Helical Minibinder Recognition of a Lipid A Biosynthesis N-terminal Domain

A tryptophan stands out on the helical surface of the target, a lipid A biosynthesis N-terminal domain-containing protein from Bacteroidota. Its broad indole ring meets two of the three helices of a 93-residue minibinder.

Target sequence: MDLLFQIFGWVGAFGLLTAFYLNSTKKIDASSKAYQWINFICAILLTINAFHINSYPFIIINVFWAGVALQSIFRLYKNPETSD

Starting binder sequence: NSSKKLKEKKAVARFLIEVLAHLLEKLIEKLVEELESDDEESIEKILQAAAAAAQAPQQAEYFLEEFGDDEDDVELVESALEFTVDIAEELLN

The structures and binding effects described here all come from computation, and none has been measured.

That tryptophan is the target's Trp65. The binder's second helix crosses it while running from target Trp10 to Arg75, passing target asparagines 49, 62, 39 and 23. The first helix rests against target Trp10 and Phe20, and the third covers target residues from Pro57 to Trp65. Each trial makes substitutions in the baseline, the best binder so far, and they carry forward only if the variant replaces it.

1. Changing lysine 45 to glutamate and glutamate 89 to lysine leaves predicted affinity about the same. Binder Lys45 lies against target Phe58, whereas Glu45 only grazes that ring and Ile53. Position 89 makes no lasting contact in either form. The lysine's packing appears dispensable, and the starting design remains the baseline.

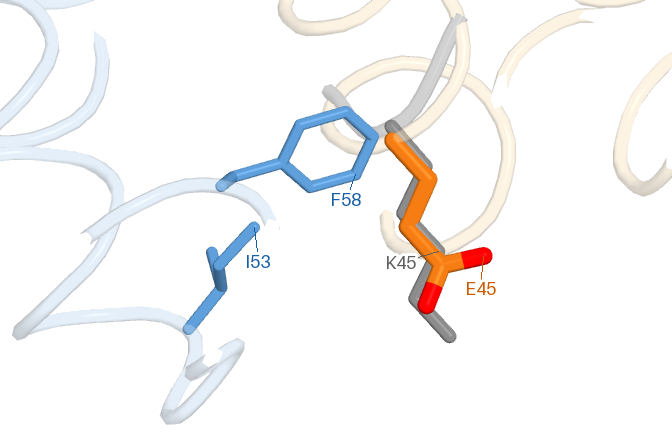
Lysine 45 to glutamate near target Ile53 and Phe58, with the old side chain gray, the new one orange and target residues blue. Only one of the repeated predictions is pictured each time, with dashes for its possible hydrogen bonds; the text counts only contacts that most of the models share.

2. This trial combines glutamate 44 to tyrosine, alanine 56 to asparagine, tyrosine 62 to asparagine and glutamate 66 to tyrosine. Predicted affinity decreases sharply. The variant cannot be placed reliably, so its contacts are unknown. Removing the salt bridge to target Arg75, shrinking the side chain beside target Ala30 and crowding target Trp65 are all possible causes.

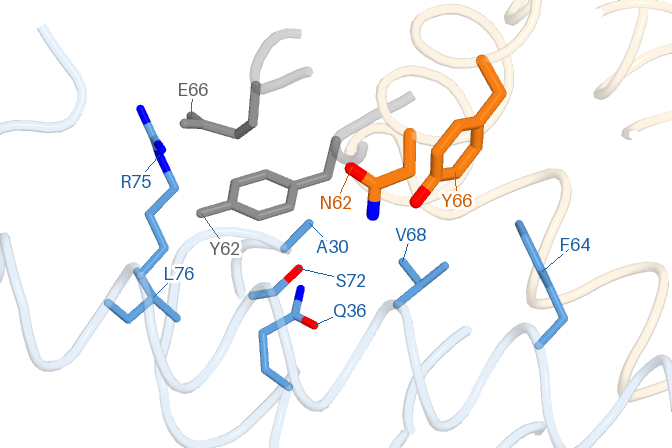
Tyrosine 62 to asparagine and glutamate 66 to tyrosine, overlaid on the baseline pose near target Ala30, Ser72 and Arg75.

3. With glutamine 58 to asparagine and valine 77 to isoleucine, the variant outperforms the baseline in silico. The shorter Asn58 stays against target Phe20 and Tyr35 but gives up a hydrogen bond to Asn23. Binder Val77 hardly reaches target Phe64, while Ile77 settles against Trp65. Added nonpolar contact with the indole may explain the gain, although neither substitution is tested alone. Both carry forward.

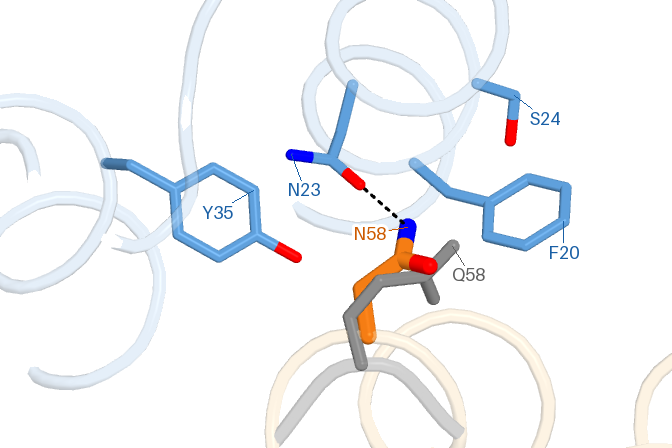
Glutamine 58 to asparagine among target Phe20, Asn23, Ser24 and Tyr35.

4. Glutamate 44 to arginine, leucine 47 to methionine and glutamine 59 to arginine together cause a large decrease in predicted affinity. Arg44 and Met47 keep their predecessors' packing, but Arg59 loses the hydrogen bond to target Gln36. Binder Gln55 and Glu66 also lose backbone-mediated bonds to target Asn39 and Arg75, respectively. A bulky cation may be hard to accommodate beside target Trp65, Val68 and Ala69.

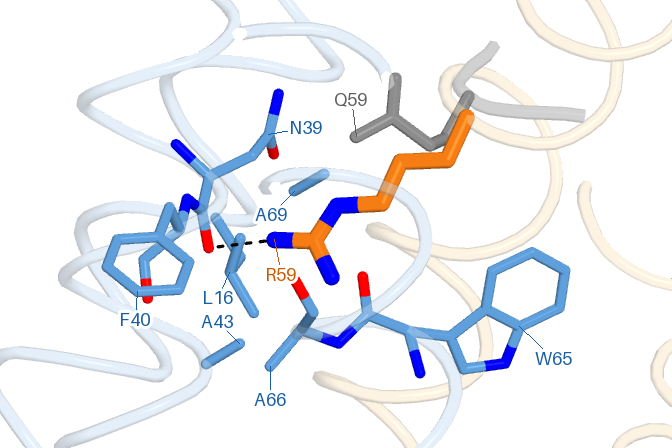
Glutamine 59 to arginine beside target Asn39, Trp65 and Ala69.

5. The substitutions are glutamate 44 to glutamine, alanine 52 to glycine and alanine 80 to glycine, and predicted affinity increases. Gln44 leaves target Ile53 for Gln6 and hydrogen-bonds to Asn49; its amide, unlike a carboxylate, can donate as well as accept. Binder Gln55 trades a bond to the backbone of target Asn39 for one to Asn62. The glycines make little or no contact, though they might let the helices settle differently. All three substitutions enter the baseline.

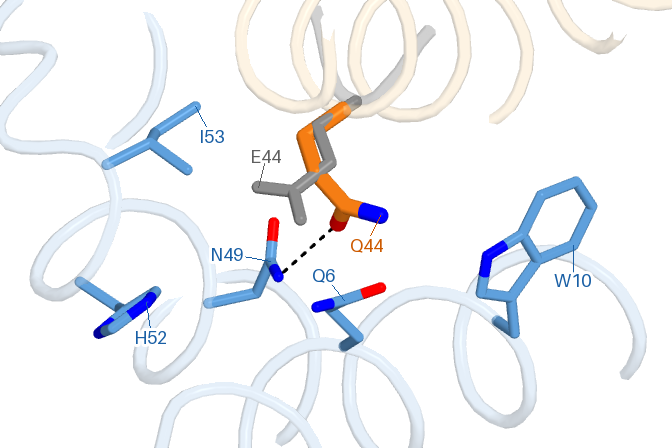
Glutamate 44 to glutamine with target Gln6, Asn49 and Ile53.

6. A variant bearing asparagine 58 to valine, glutamine 59 to methionine and phenylalanine 63 to leucine roughly matches the baseline in silico. Val58 forfeits hydrogen bonds to target Leu16, Tyr35 and Asn39. Met59 spreads onto target Tyr35, Gln36 and Val68, and Leu63 still meets Val68. Broader packing may offset the lost bonds, and the baseline stands.

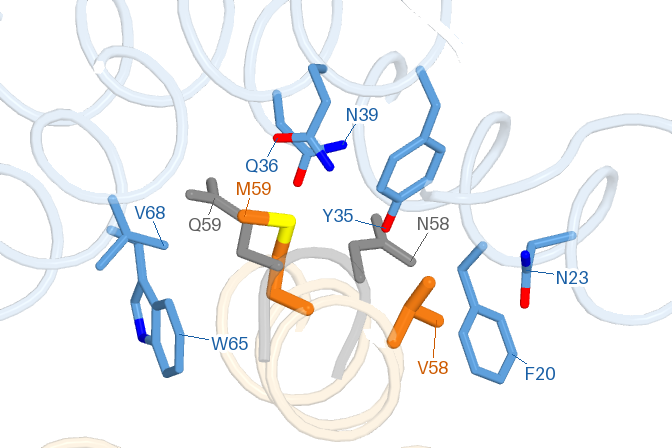
Glutamine 59 to methionine and asparagine 58 to valine near target Phe20, Tyr35, Asn39 and Trp65.

7. Asparagine 58 to aspartate, glutamine 59 to arginine, phenylalanine 67 to valine and isoleucine 77 to methionine yield a design that underperforms in silico. Asp58 touches only target Asn23 and lacks the asparagine's hydrogen bonds, while binder Glu66 loses its salt bridge to target Arg75. The other new side chains remain in contact, so the polar losses are a plausible cause.

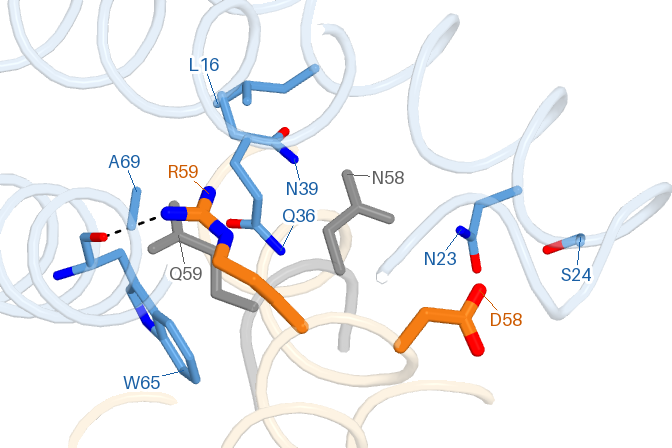
Glutamine 59 to arginine and asparagine 58 to aspartate near target Asn23, Asn39 and Trp65.

8. After leucine 24 to isoleucine, leucine 31 to valine and glutamate 40 to lysine, predicted affinity decreases greatly. Ile24 loses target Leu17, the shorter Val31 no longer reaches target Trp10, and Lys40 leaves target Gln6. Binder Leu35 also parts from Trp10, and binder Gln44 loses its bond to target Asn49. This whole end of the interface seems to loosen.

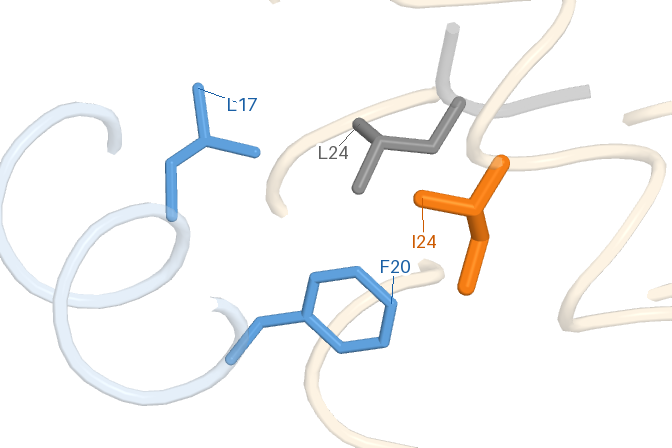
Leucine 24 to isoleucine beside target Leu17 and Phe20.

9. Pairing lysine 45 to histidine with phenylalanine 67 to histidine makes little difference to predicted affinity. His45 rests against target Ile53 as well as Phe58, whereas His67 only brushes target Gln71 and Arg75, where the phenylalanine sits closely. The effects may cancel, or both may be small. Neither substitution is kept.

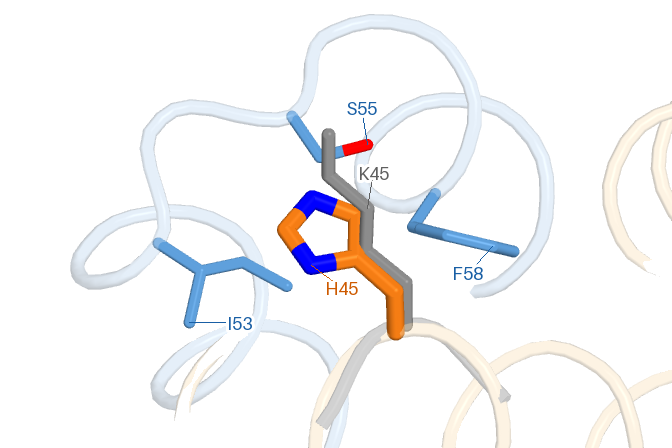
Lysine 45 to histidine with target Ile53, Ser55 and Phe58.

10. With alanine 51 to methionine, glutamate 66 to asparagine and phenylalanine 83 to tyrosine, the design underperforms in silico. Neutral Asn66 cannot form the salt bridge to target Arg75. Met51 gains target Leu16 and Leu17, but binder Ala54 loses target Leu17 and Phe20, suggesting that the larger side chain props the helix away. Tyr83 keeps the phenylalanine's partners.

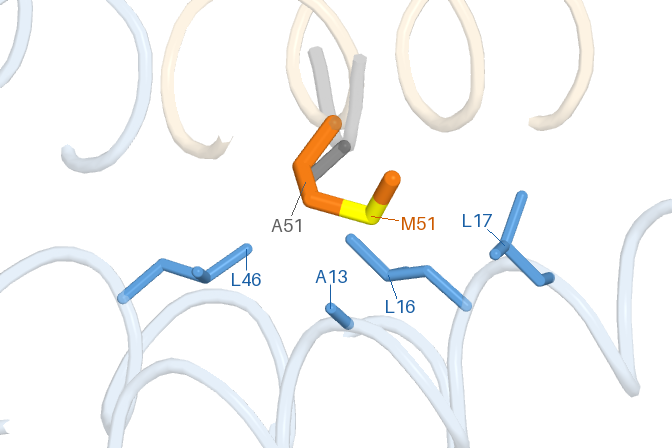
Alanine 51 to methionine among target Ala13, Leu16, Leu17 and Leu46.

11. Proline 57 to valine, glutamate 66 to aspartate and isoleucine 77 to threonine jointly decrease predicted affinity. Val57 still meets target Phe20. Asp66 retains the charge yet loses target Arg75, which suggests that reach matters too. The smaller, more polar Thr77 leaves target Val68 and scarcely contacts Trp65.

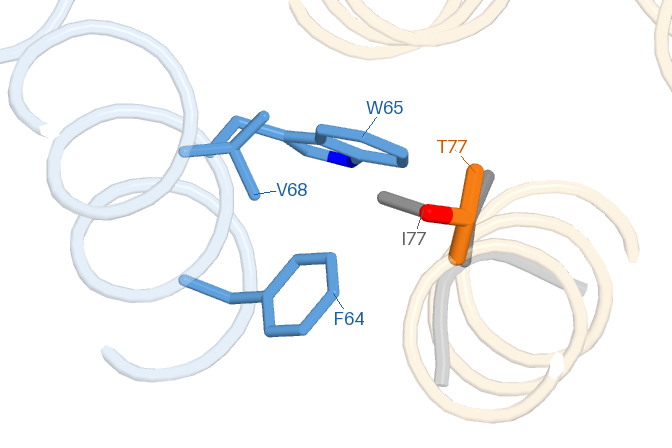
Isoleucine 77 to threonine near target Phe64, Trp65 and Val68.

12. This trial changes glutamine 48 to phenylalanine and leucine 81 to phenylalanine, and the variant underperforms by a wide margin in silico. Binder Gln48 hydrogen-bonds to target Asn49, Asn62 and the backbone of Leu46. Phe48 packs broadly but can replace none of these bonds, probably leaving polar groups covered and unpaired. Phe81 stays on target Trp65, while binder Leu31 and Leu35 lose target Trp10.

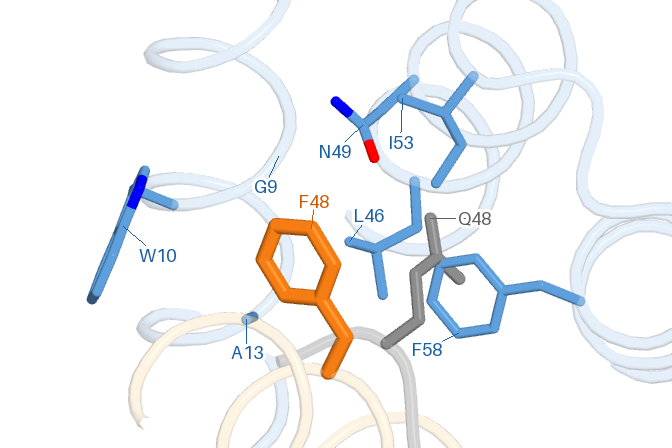
Glutamine 48 to phenylalanine among target Ala13, Leu46, Asn49 and Phe58.

13. Alanine 21 to lysine, lysine 45 to histidine, phenylalanine 63 to tyrosine and isoleucine 87 to valine together increase predicted affinity. The longer Lys21 lies against target Phe20, and His45 adds target Ile53. Tyr63 keeps target Val68 and gains a hydrogen bond to Gln71, presumably through its hydroxyl. Val87 preserves the isoleucine's contacts. No single substitution can be credited, and all four join the baseline.

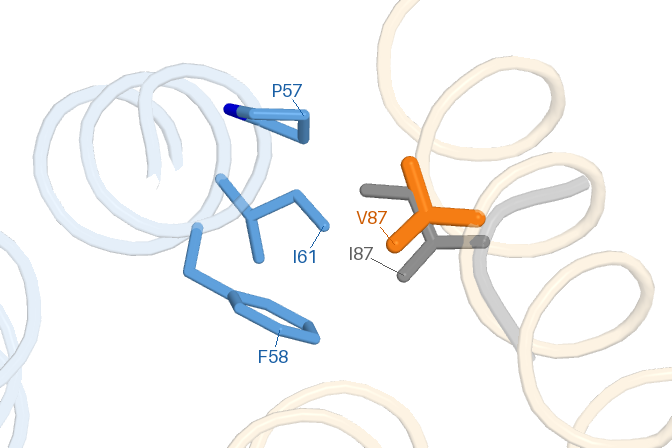
Isoleucine 87 to valine beside target Pro57, Phe58 and Ile61.

14. The combination of leucine 47 to tyrosine, tyrosine 62 to glutamine and valine 87 to isoleucine underperforms in silico. Tyr47 gains a hydrogen bond to target Asn49, but binder Gln44 loses target Met1 and Gln6. Gln62 gives up the ring's packing against target Ala30, Ser31 and Ser72, while Ile87 keeps the same partners. The lost packing may outweigh the new bond.

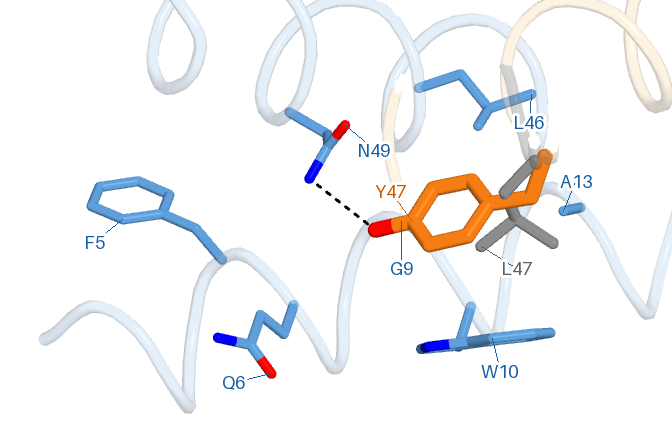
Leucine 47 to tyrosine among target Gly9, Trp10, Ala13 and Asn49.

15. On changing isoleucine 28 to methionine, glutamine 48 to isoleucine and glutamate 66 to lysine, predicted affinity decreases steeply. Ile48 lacks the glutamine's hydrogen bonds, and Lys66 loses target Arg75, whose positive charge it now shares. Closer contact between Met28 and target Leu17 apparently cannot compensate.

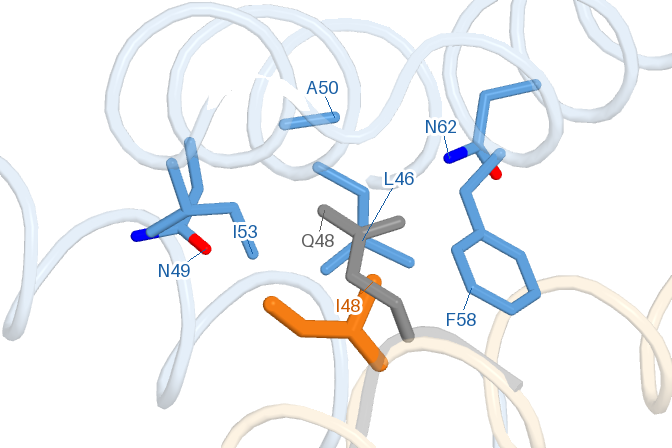
Glutamine 48 to isoleucine with target Leu46, Asn49, Phe58 and Asn62.

16. Leucine 35 to tryptophan and alanine 60 to methionine give a variant that underperforms in silico. The larger side chains meet only their existing target partners, Trp10 and Trp65 respectively. Binder Ala54 loses target Leu17, and binder Asn58 shifts from target Asn23 to the backbone of Leu16 and Phe20. Bulk may displace the second helix, but the contacts offer no clear explanation.

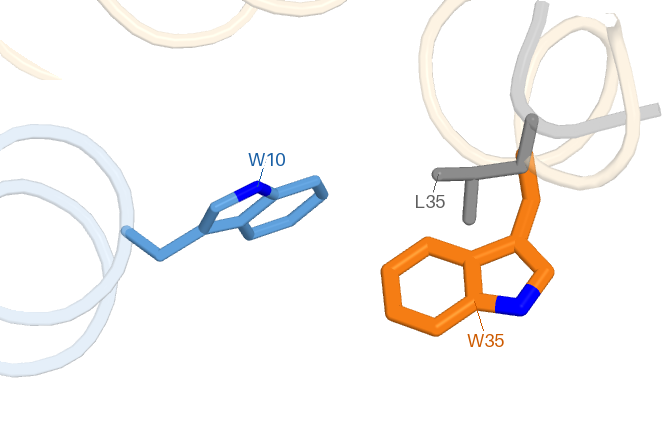
Leucine 35 to tryptophan beside target Trp10.

The best design is that of trial 13, which also carries the substitutions of trials 3 and 5. It far outperforms the starting binder in silico, and its interface is predicted with confidence.

Final binder sequence: NSSKKLKEKKAVARFLIEVLKHLLEKLIEKLVEELESDDEESIQHILQAAAGAAQAPNQAEYYLEEFGDDEDDVELIESGLEFTVDVAEELLN

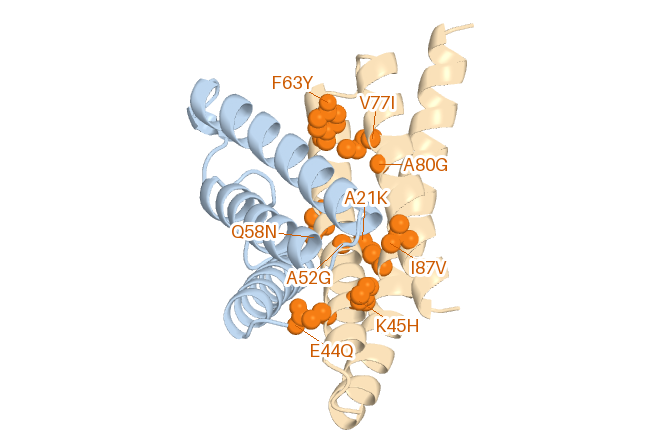
The final complex, with the target pale blue, the binder pale orange and side chains that differ from the start as orange spheres.

The predictions favor a second helix that answers the target's polar groups with neutral amides. Binder Gln48 is central, bonding to target Asn49, Asn62 and the Leu46 backbone, with support from binder Gln44 and Gln55. Farther along, binder Asn58 and Gln59 engage target Asn23, Tyr35 and Gln36, although a nonpolar pair is tolerated there. At binder position 66, glutamate appears to offer both the charge and the length to pair with target Arg75.

Around these bonds, the models favor close packing on the target's aromatic rings. Binder Leu31, Leu35, Ile43 and Leu47 cover target Trp10; binder Lys21 and Leu24 meet target Phe20; and binder Ala56, Ala60, Ile77 and Leu81 surround target Trp65. Tyrosines suit binder positions 62 and 63, while position 45 is permissive.

Because the substitutions come in groups, the cautions remain inferences. The predictions disfavor nonpolar residues at binder position 48, replacement of Glu66, aspartate at 58, arginine at 59, shorter side chains at 31, 62 and 77, and added bulk at 35, 47, 51 and 60.